Minibinder edits against hemoglobin

Hemoglobin target sequence: MAEDQSLYAEIGGQDAVEAVVDDFYDRVLDDPLLEPYFEDTEMQELFAHQVQFVSAVAGGPVEYDGDDMEEAHEGMGITDEAFDRVADYLAEAMRENGVPEADIEAVIDDVAALRDDVVMV

Starting binder sequence: RRRFSREEARRILREMIRYNLRSGGNSLLGLTFGALIFSLAVRNDWTIEEVVELFRRLARRYR

All structures and changes in binding described here were predicted by computation, not measured.

Step 1 edited the starting binder, the first template, with Arg2Ile, Ser23Asn, Leu28Met and Arg43Leu. Leu28 had sat among target Phe38, Ile78, Phe83, Val86 and Val118, and Arg43 had formed a salt bridge with target Asp103. Predicted binding was far weaker. Met28 lost target Phe38, Phe83 and Val118, and Leu43 could not pair with the acid. Either loss could have been responsible.

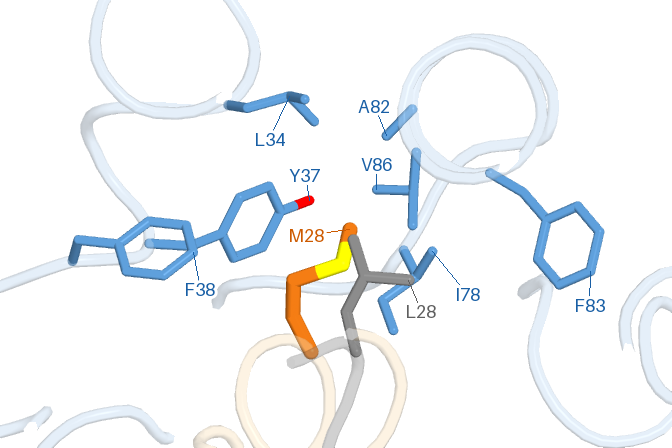
Leu28Met near target Phe38, Ile78 and Phe83, with the old side chain gray, the new one orange and target residues blue. These views use one predicted model apiece and draw its polar contacts as dashes; some don't hold up in repeat predictions, and the text doesn't count them.

Step 2 tried Ile12Tyr, Leu36Phe, Trp46Asp and Leu58Tyr. Leu36 had touched target Val17, Val20 and Met94, and Trp46 had covered target Gly13 and Val17. The variant ranked lower. Phe36 added target Ile11 and Val107, but Asp46 left Val17. Uncovering that nonpolar patch, or crowding it with rings, may have outweighed the gains.

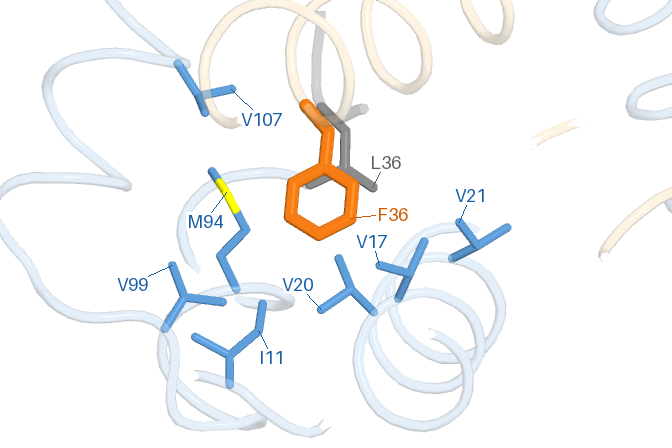
Leu36Phe among target Val17, Val20 and Met94.

Step 3 combined Ser23Gln, Asn44Arg and Ile48Leu. Asn44, at the end of the binder's second helix, had only grazed target Tyr8 and Asp103. Predicted binding was about the same, and the template stayed. Arg44 lay against Tyr8 and formed a salt bridge with Asp103, with no evident benefit in this combination.

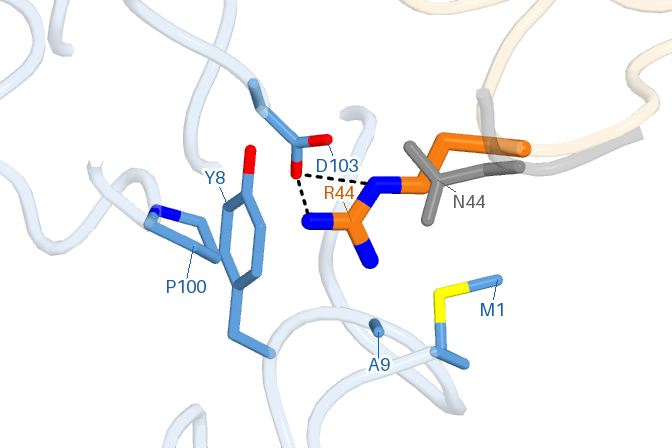
Asn44Arg beside target Tyr8 and Asp103.

Step 4 made Arg3Pro, Met16Ser, Leu21Ala and Arg63Gln. In the binder's first helix, Met16 had touched target Gln50 and Phe53, and Leu21 target His73. The ranking hardly moved. Ser16 kept Phe53 and hydrogen-bonded to Gln50, perhaps compensating for its smaller size, while Ala21 merely brushed target Ala72.

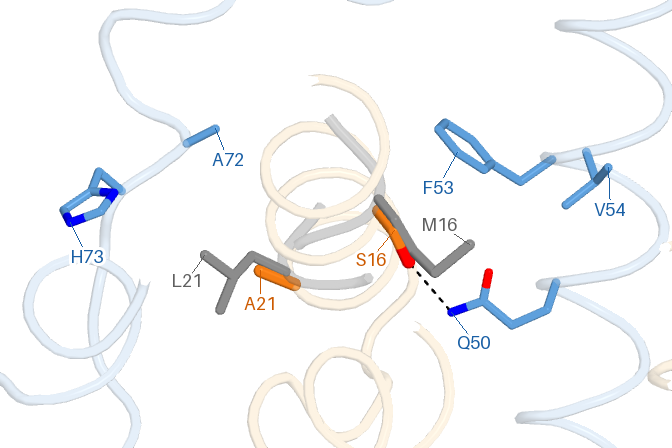
Met16Ser and Leu21Ala with target Gln50, Phe53 and His73.

Step 5 tried Ser23Gln, Thr32Ala and Ile48Leu. Thr32, in the second helix, had faced target Phe24, Val86 and Leu90. The modelled interaction held level. Ala32 retained only Phe24, suggesting that the threonine's other contacts were dispensable.

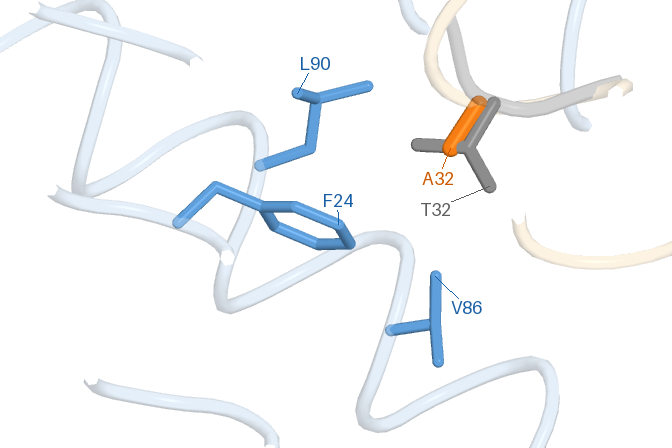
Thr32Ala facing target Phe24, Val86 and Leu90.

Step 6 introduced Leu13Phe, Asn26Asp, Phe38Arg and Ser39Tyr. Asn26 had hydrogen-bonded to target Thr41 and the Tyr37 backbone, binder Phe38 had touched target Val54, and Ser39 had hydrogen-bonded to target Asp110. Predicted binding was weaker. Arg38 paired with Asp110 and Tyr39 bonded to target Asp103, but Asp26 had no lasting partner. The new polar links may not have repaid those lost.

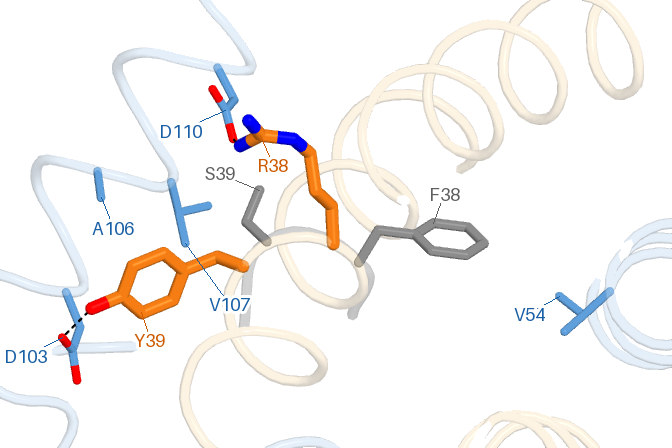
Ser39Tyr and Phe38Arg with target Val54, Asp103 and Asp110.

Step 7 applied Gly25Asp, Leu31Ala and Ser39Thr. Loop residue Gly25 had lacked a stable contact, Leu31 had met target Phe83, Val111, Leu114 and Val118, and Ser39 had bonded to target Asp110. The design ranked higher and became the template. Asp25 reached target Leu46 and hydrogen-bonded to target His49. Thr39 kept the Asp110 bond and added target Ala106, plausibly through its extra methyl group. These gains may have outweighed the contacts that Ala31 gave up, though no edit was tested alone.

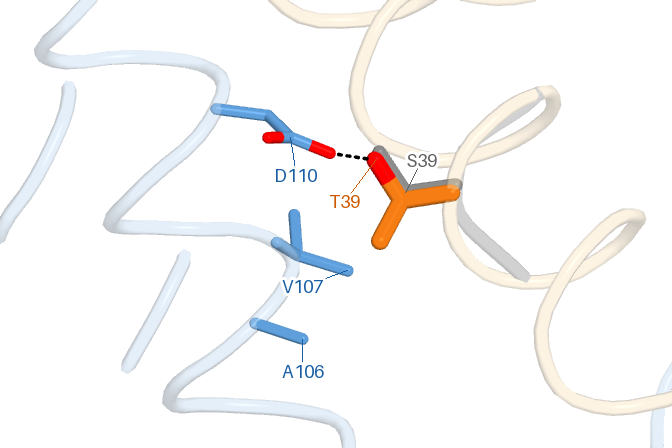
Ser39Thr beside target Ala106, Val107 and Asp110.

Step 8 tried Ile17Val, Ser23Gln, Asn44Arg and Leu54Met. Ile17 had touched target Leu114, and Leu54, in the third helix, target Gln14 and Val17. Predicted binding was essentially unchanged. The valine and methionine kept those partners, as might be expected of mild nonpolar swaps, while Arg44 only skimmed the target.

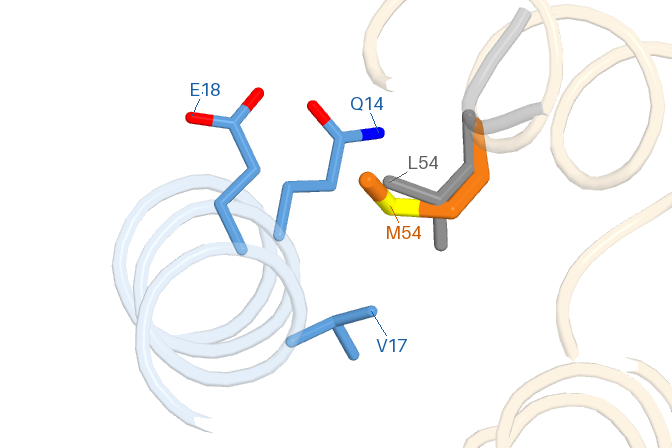
Leu54Met near target Gln14, Val17 and Glu18.

Step 9 combined Tyr19Arg, Leu28His, Leu54Lys and Ala59Val. Tyr19 had contacted target His49, Gln52 and Phe53, Leu28 had filled the pocket around target Phe83, and Ala59 had touched target Phe47. The variant ranked far lower and could not be placed reliably on the target. Putting polar or charged groups against nonpolar surfaces was a plausible cause.

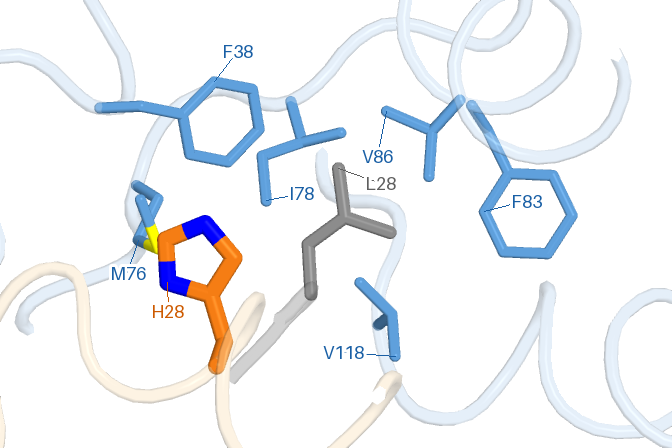
Leu28His laid onto the earlier design's pose, among target Phe38, Ile78 and Phe83.

Step 10 made Ser23Gln, Asn44Arg and Val52Ala. Ser23 had rested against target His49, and Val52 against target Val54. There was little change in predicted binding. Gln23 and Ala52 preserved those contacts and Arg44 met target Tyr8, so position 52 seemed to tolerate a smaller side chain.

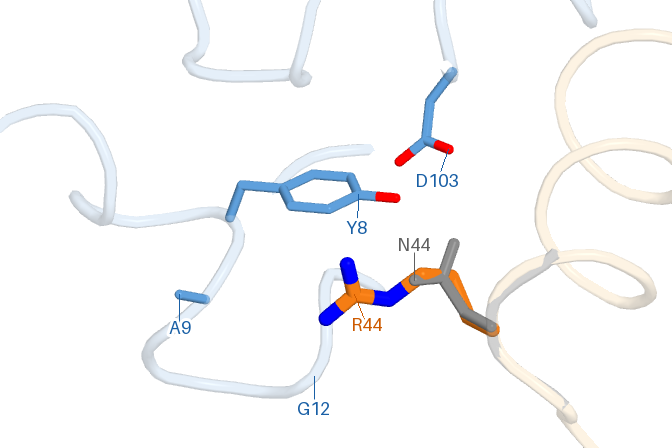
Asn44Arg near target Tyr8, Gly12 and Asp103.

Step 11 tried Ser27Pro, Thr32Ala, Ile48Leu and Arg63Gln. Ser27, at the start of the second helix, had brushed target Met76 and Val118. The design ranked level with the template. Pro27 settled against target Met76 and Ile78, while Ala32 again kept only target Phe24. Gains and losses may have cancelled.

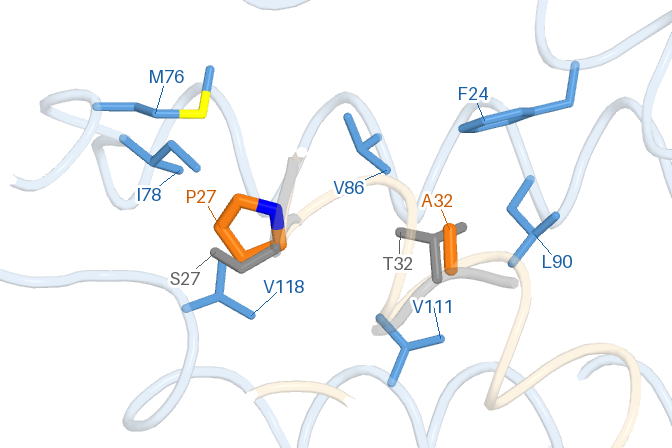
Thr32Ala and Ser27Pro with target Phe24, Met76 and Ile78.

Step 12 introduced Arg22Leu, Asn26Leu, Ala35His and Phe55Arg. Asn26 had bonded to the target's Tyr37 backbone, Ala35 had lain against target Asp110 and Val111, and Phe55 against target Gln50, Val51 and Val54. The modelled interaction became far weaker, leaving no trustworthy arrangement from which to read contacts. Leucine's inability to make the loop's hydrogen bond, crowding at 35 and charge at 55 were all possible causes.

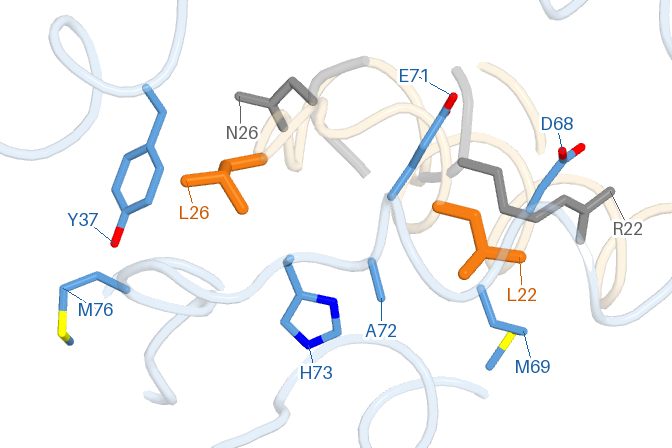
Asn26Leu and Arg22Leu with target Tyr37, Met69 and Met76.

Step 13 applied Arg22Gln, Leu28Pro and Arg43Ala. Arg22 had touched target Tyr64, Leu28 had occupied its pocket, and Arg43 had paired with target Asp103. Predicted binding was much weaker, and the binder's placement was uncertain. Proline probably filled the pocket poorly or distorted the helix, and alanine could not form the salt bridge.

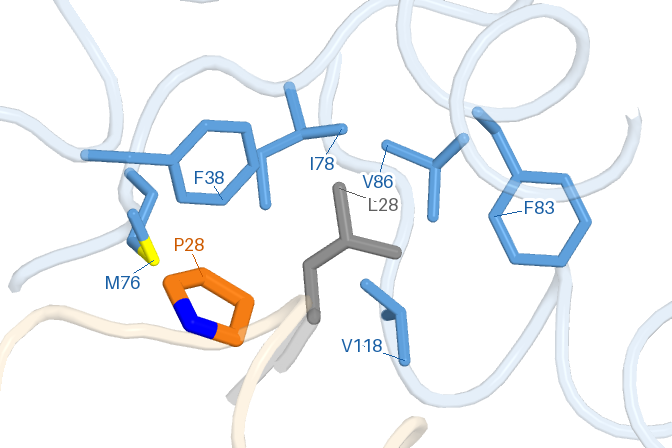
Leu28Pro laid onto the earlier design's pose, among target Phe38, Phe83 and Val86.

Step 14 combined Met16Ser, Ser27Pro and Asn44Arg. Met16 had touched target Gln50 and Phe53, while Ser27 and Asn44 had made only glancing contacts. Predicted binding was stronger, and all three edits entered the template. Ser16 kept Phe53, Pro27 met target Met76, and Arg44 touched target Tyr8 and paired with target Asp103. Better anchoring at both ends of the second helix may have helped, but each edit had appeared in a neutral step, so none could take sole credit.

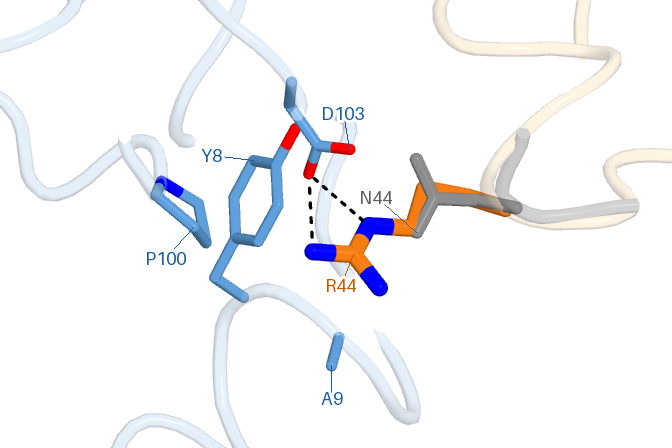
Asn44Arg with target Tyr8, Pro100 and Asp103.

Step 15 tried Leu21Ala, Thr32Ala and Leu54Ile. Leu21 had grazed target Met69 and Val121, and Thr32 had still faced target Phe24, Val86 and Leu90. The ranking stayed about the same. Ala32 kept Phe24, and Ile54 took over the leucine's contacts with target Gln14 and Val17, so apparently nothing essential was removed.

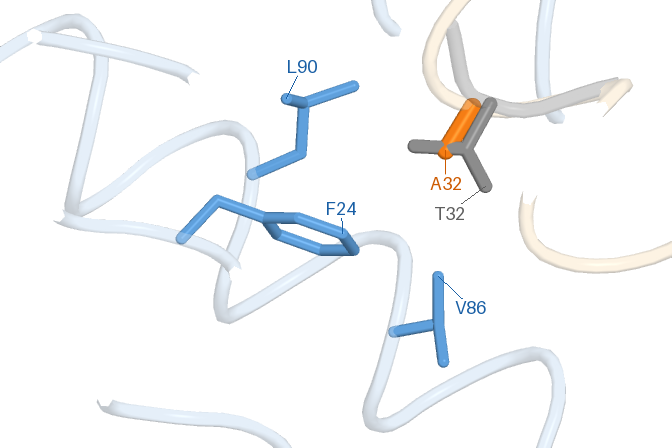
Thr32Ala near target Phe24, Val86 and Leu90.

Step 16 made Tyr19Ile, Ser23His and Ala31Val. Tyr19 had touched target His49 and Phe53 and hydrogen-bonded to target Gln52, while Ala31 had scarcely reached the target. Predicted binding held steady. Ile19 retained only Phe53, His23 lay against His49, and Val31 engaged target Val111, Leu114 and Val118, possibly offsetting the loss of the tyrosine.

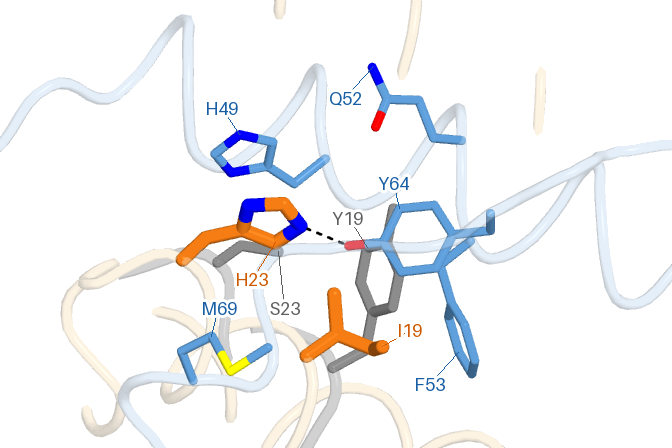
Tyr19Ile and Ser23His with target His49, Gln52 and Phe53.

Step 17 introduced Glu15Gln, Leu54Val and Phe55Asn. Phe55 had contacted target Phe47, Gln50 and Val54. The modelled interaction was about as strong as before. Asn55 touched target Gln50 and Val51, and the other edited positions kept their partners, suggesting that a ring at 55 was not required.

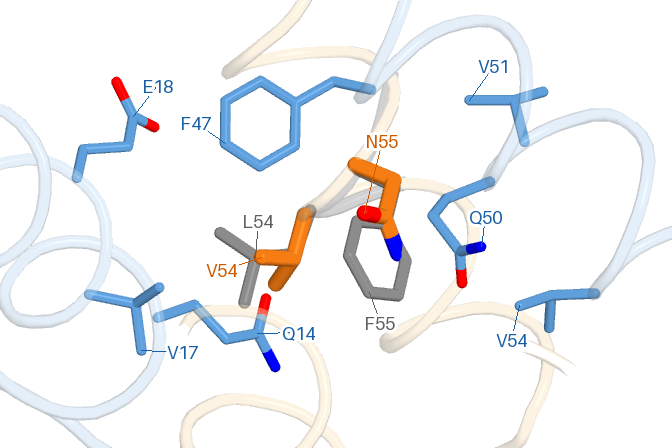
Phe55Asn and Leu54Val with target Val17, Phe47 and Gln50.

Step 18 applied Ile17Val, Asn20Gly, Ser23Gln and Thr32Ala. Ile17 had touched target Leu114, and Asn20 had hydrogen-bonded to target Gln50. The variant ranked higher and became the template. Binder Val17 and Gly20 only grazed those partners, Gln23 kept target His49, and Ala32 kept target Phe24. Elsewhere, Pro27 gained target Ile78 and Phe33 gained target Leu46. Only Asn20Gly had not appeared in a neutral step, but it was never isolated, and the contacts did not clearly explain the gain.

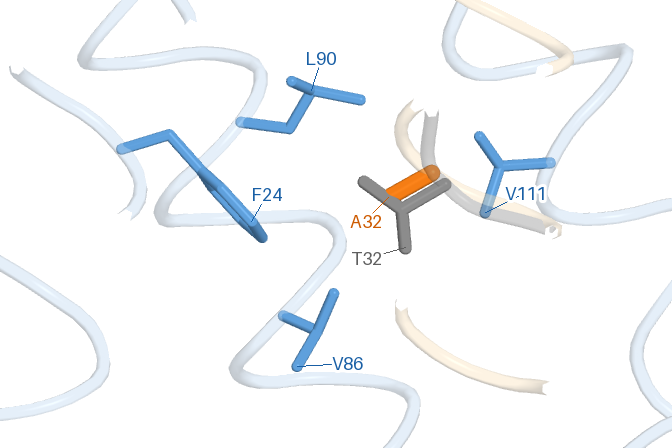
Thr32Ala with target Phe24, Leu90 and Val111.

Step 19 tried Leu36Phe, Arg44Asn and Tyr62His. Leu36 had touched target Val17, Val20 and Met94, Arg44 had bonded to the target's Tyr8 backbone, and Tyr62 had covered a patch including target Tyr25 and Gln44. Predicted binding was weaker, so the template stayed. Phe36 added target Val21 and Leu90, but Asn44 disengaged and His62 lost Tyr25 and Gln44. Those losses, or crowding at 36, may have been the cause.

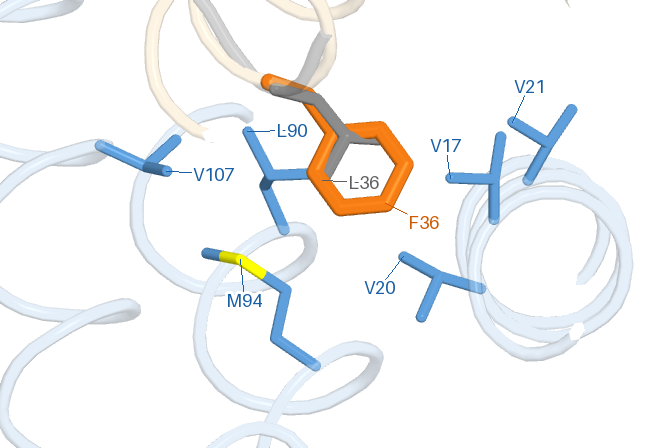
Leu36Phe among target Val17, Val21, Leu90 and Met94.

The best design came from step 18 and ranked far higher than the start. It carried Met16Ser, Ile17Val, Asn20Gly, Ser23Gln, Gly25Asp, Ser27Pro, Leu31Ala, Thr32Ala, Ser39Thr and Asn44Arg.

Final binder sequence: RRRFSREEARRILRESVRYGLRQGDNPLLGAAFGALIFTLAVRRDWTIEEVVELFRRLARRYR

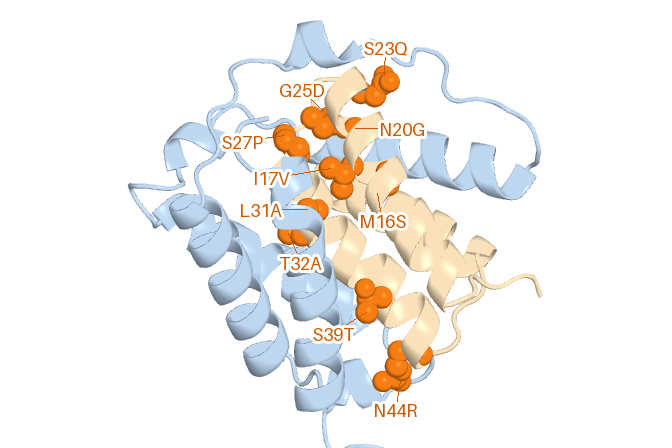
The whole final complex, with the target pale blue, the binder pale orange and side chains that differ from the start as orange spheres.

The predictions favored a nonpolar face on the binder's second helix. Leu28 sat in the pocket of target Phe38, Ile78, Phe83 and Val86, Leu29 and Phe33 lay against target Phe24 and Leu46, and Leu36 against target Val17, Val20 and Met94. Alanine sufficed at binder positions 31, 32 and 35, and proline suited 27.

Around this core, the favored designs had well-matched polar groups: Asp25 for target His49, Asn26 for the target's Tyr37 backbone, Thr39 for target Asp110, and arginines at 43 and 44 for target Asp103 and Tyr8. Binder Arg57, Arg61 and Tyr62 met the acidic stretch of target Asp15, Glu18 and Asp22, although those arginines were never varied. Small residues served at binder positions 16 and 20, and 54 accepted several nonpolar side chains.

The predictions disfavored every variant that replaced binder Leu28, Asn26 or Arg43, enlarged Leu36 to phenylalanine, or put a charge in place of binder Tyr19, Phe38, Trp46, Leu54 or Phe55. Those edits always came with others, so they mark risks to avoid rather than proven individual causes.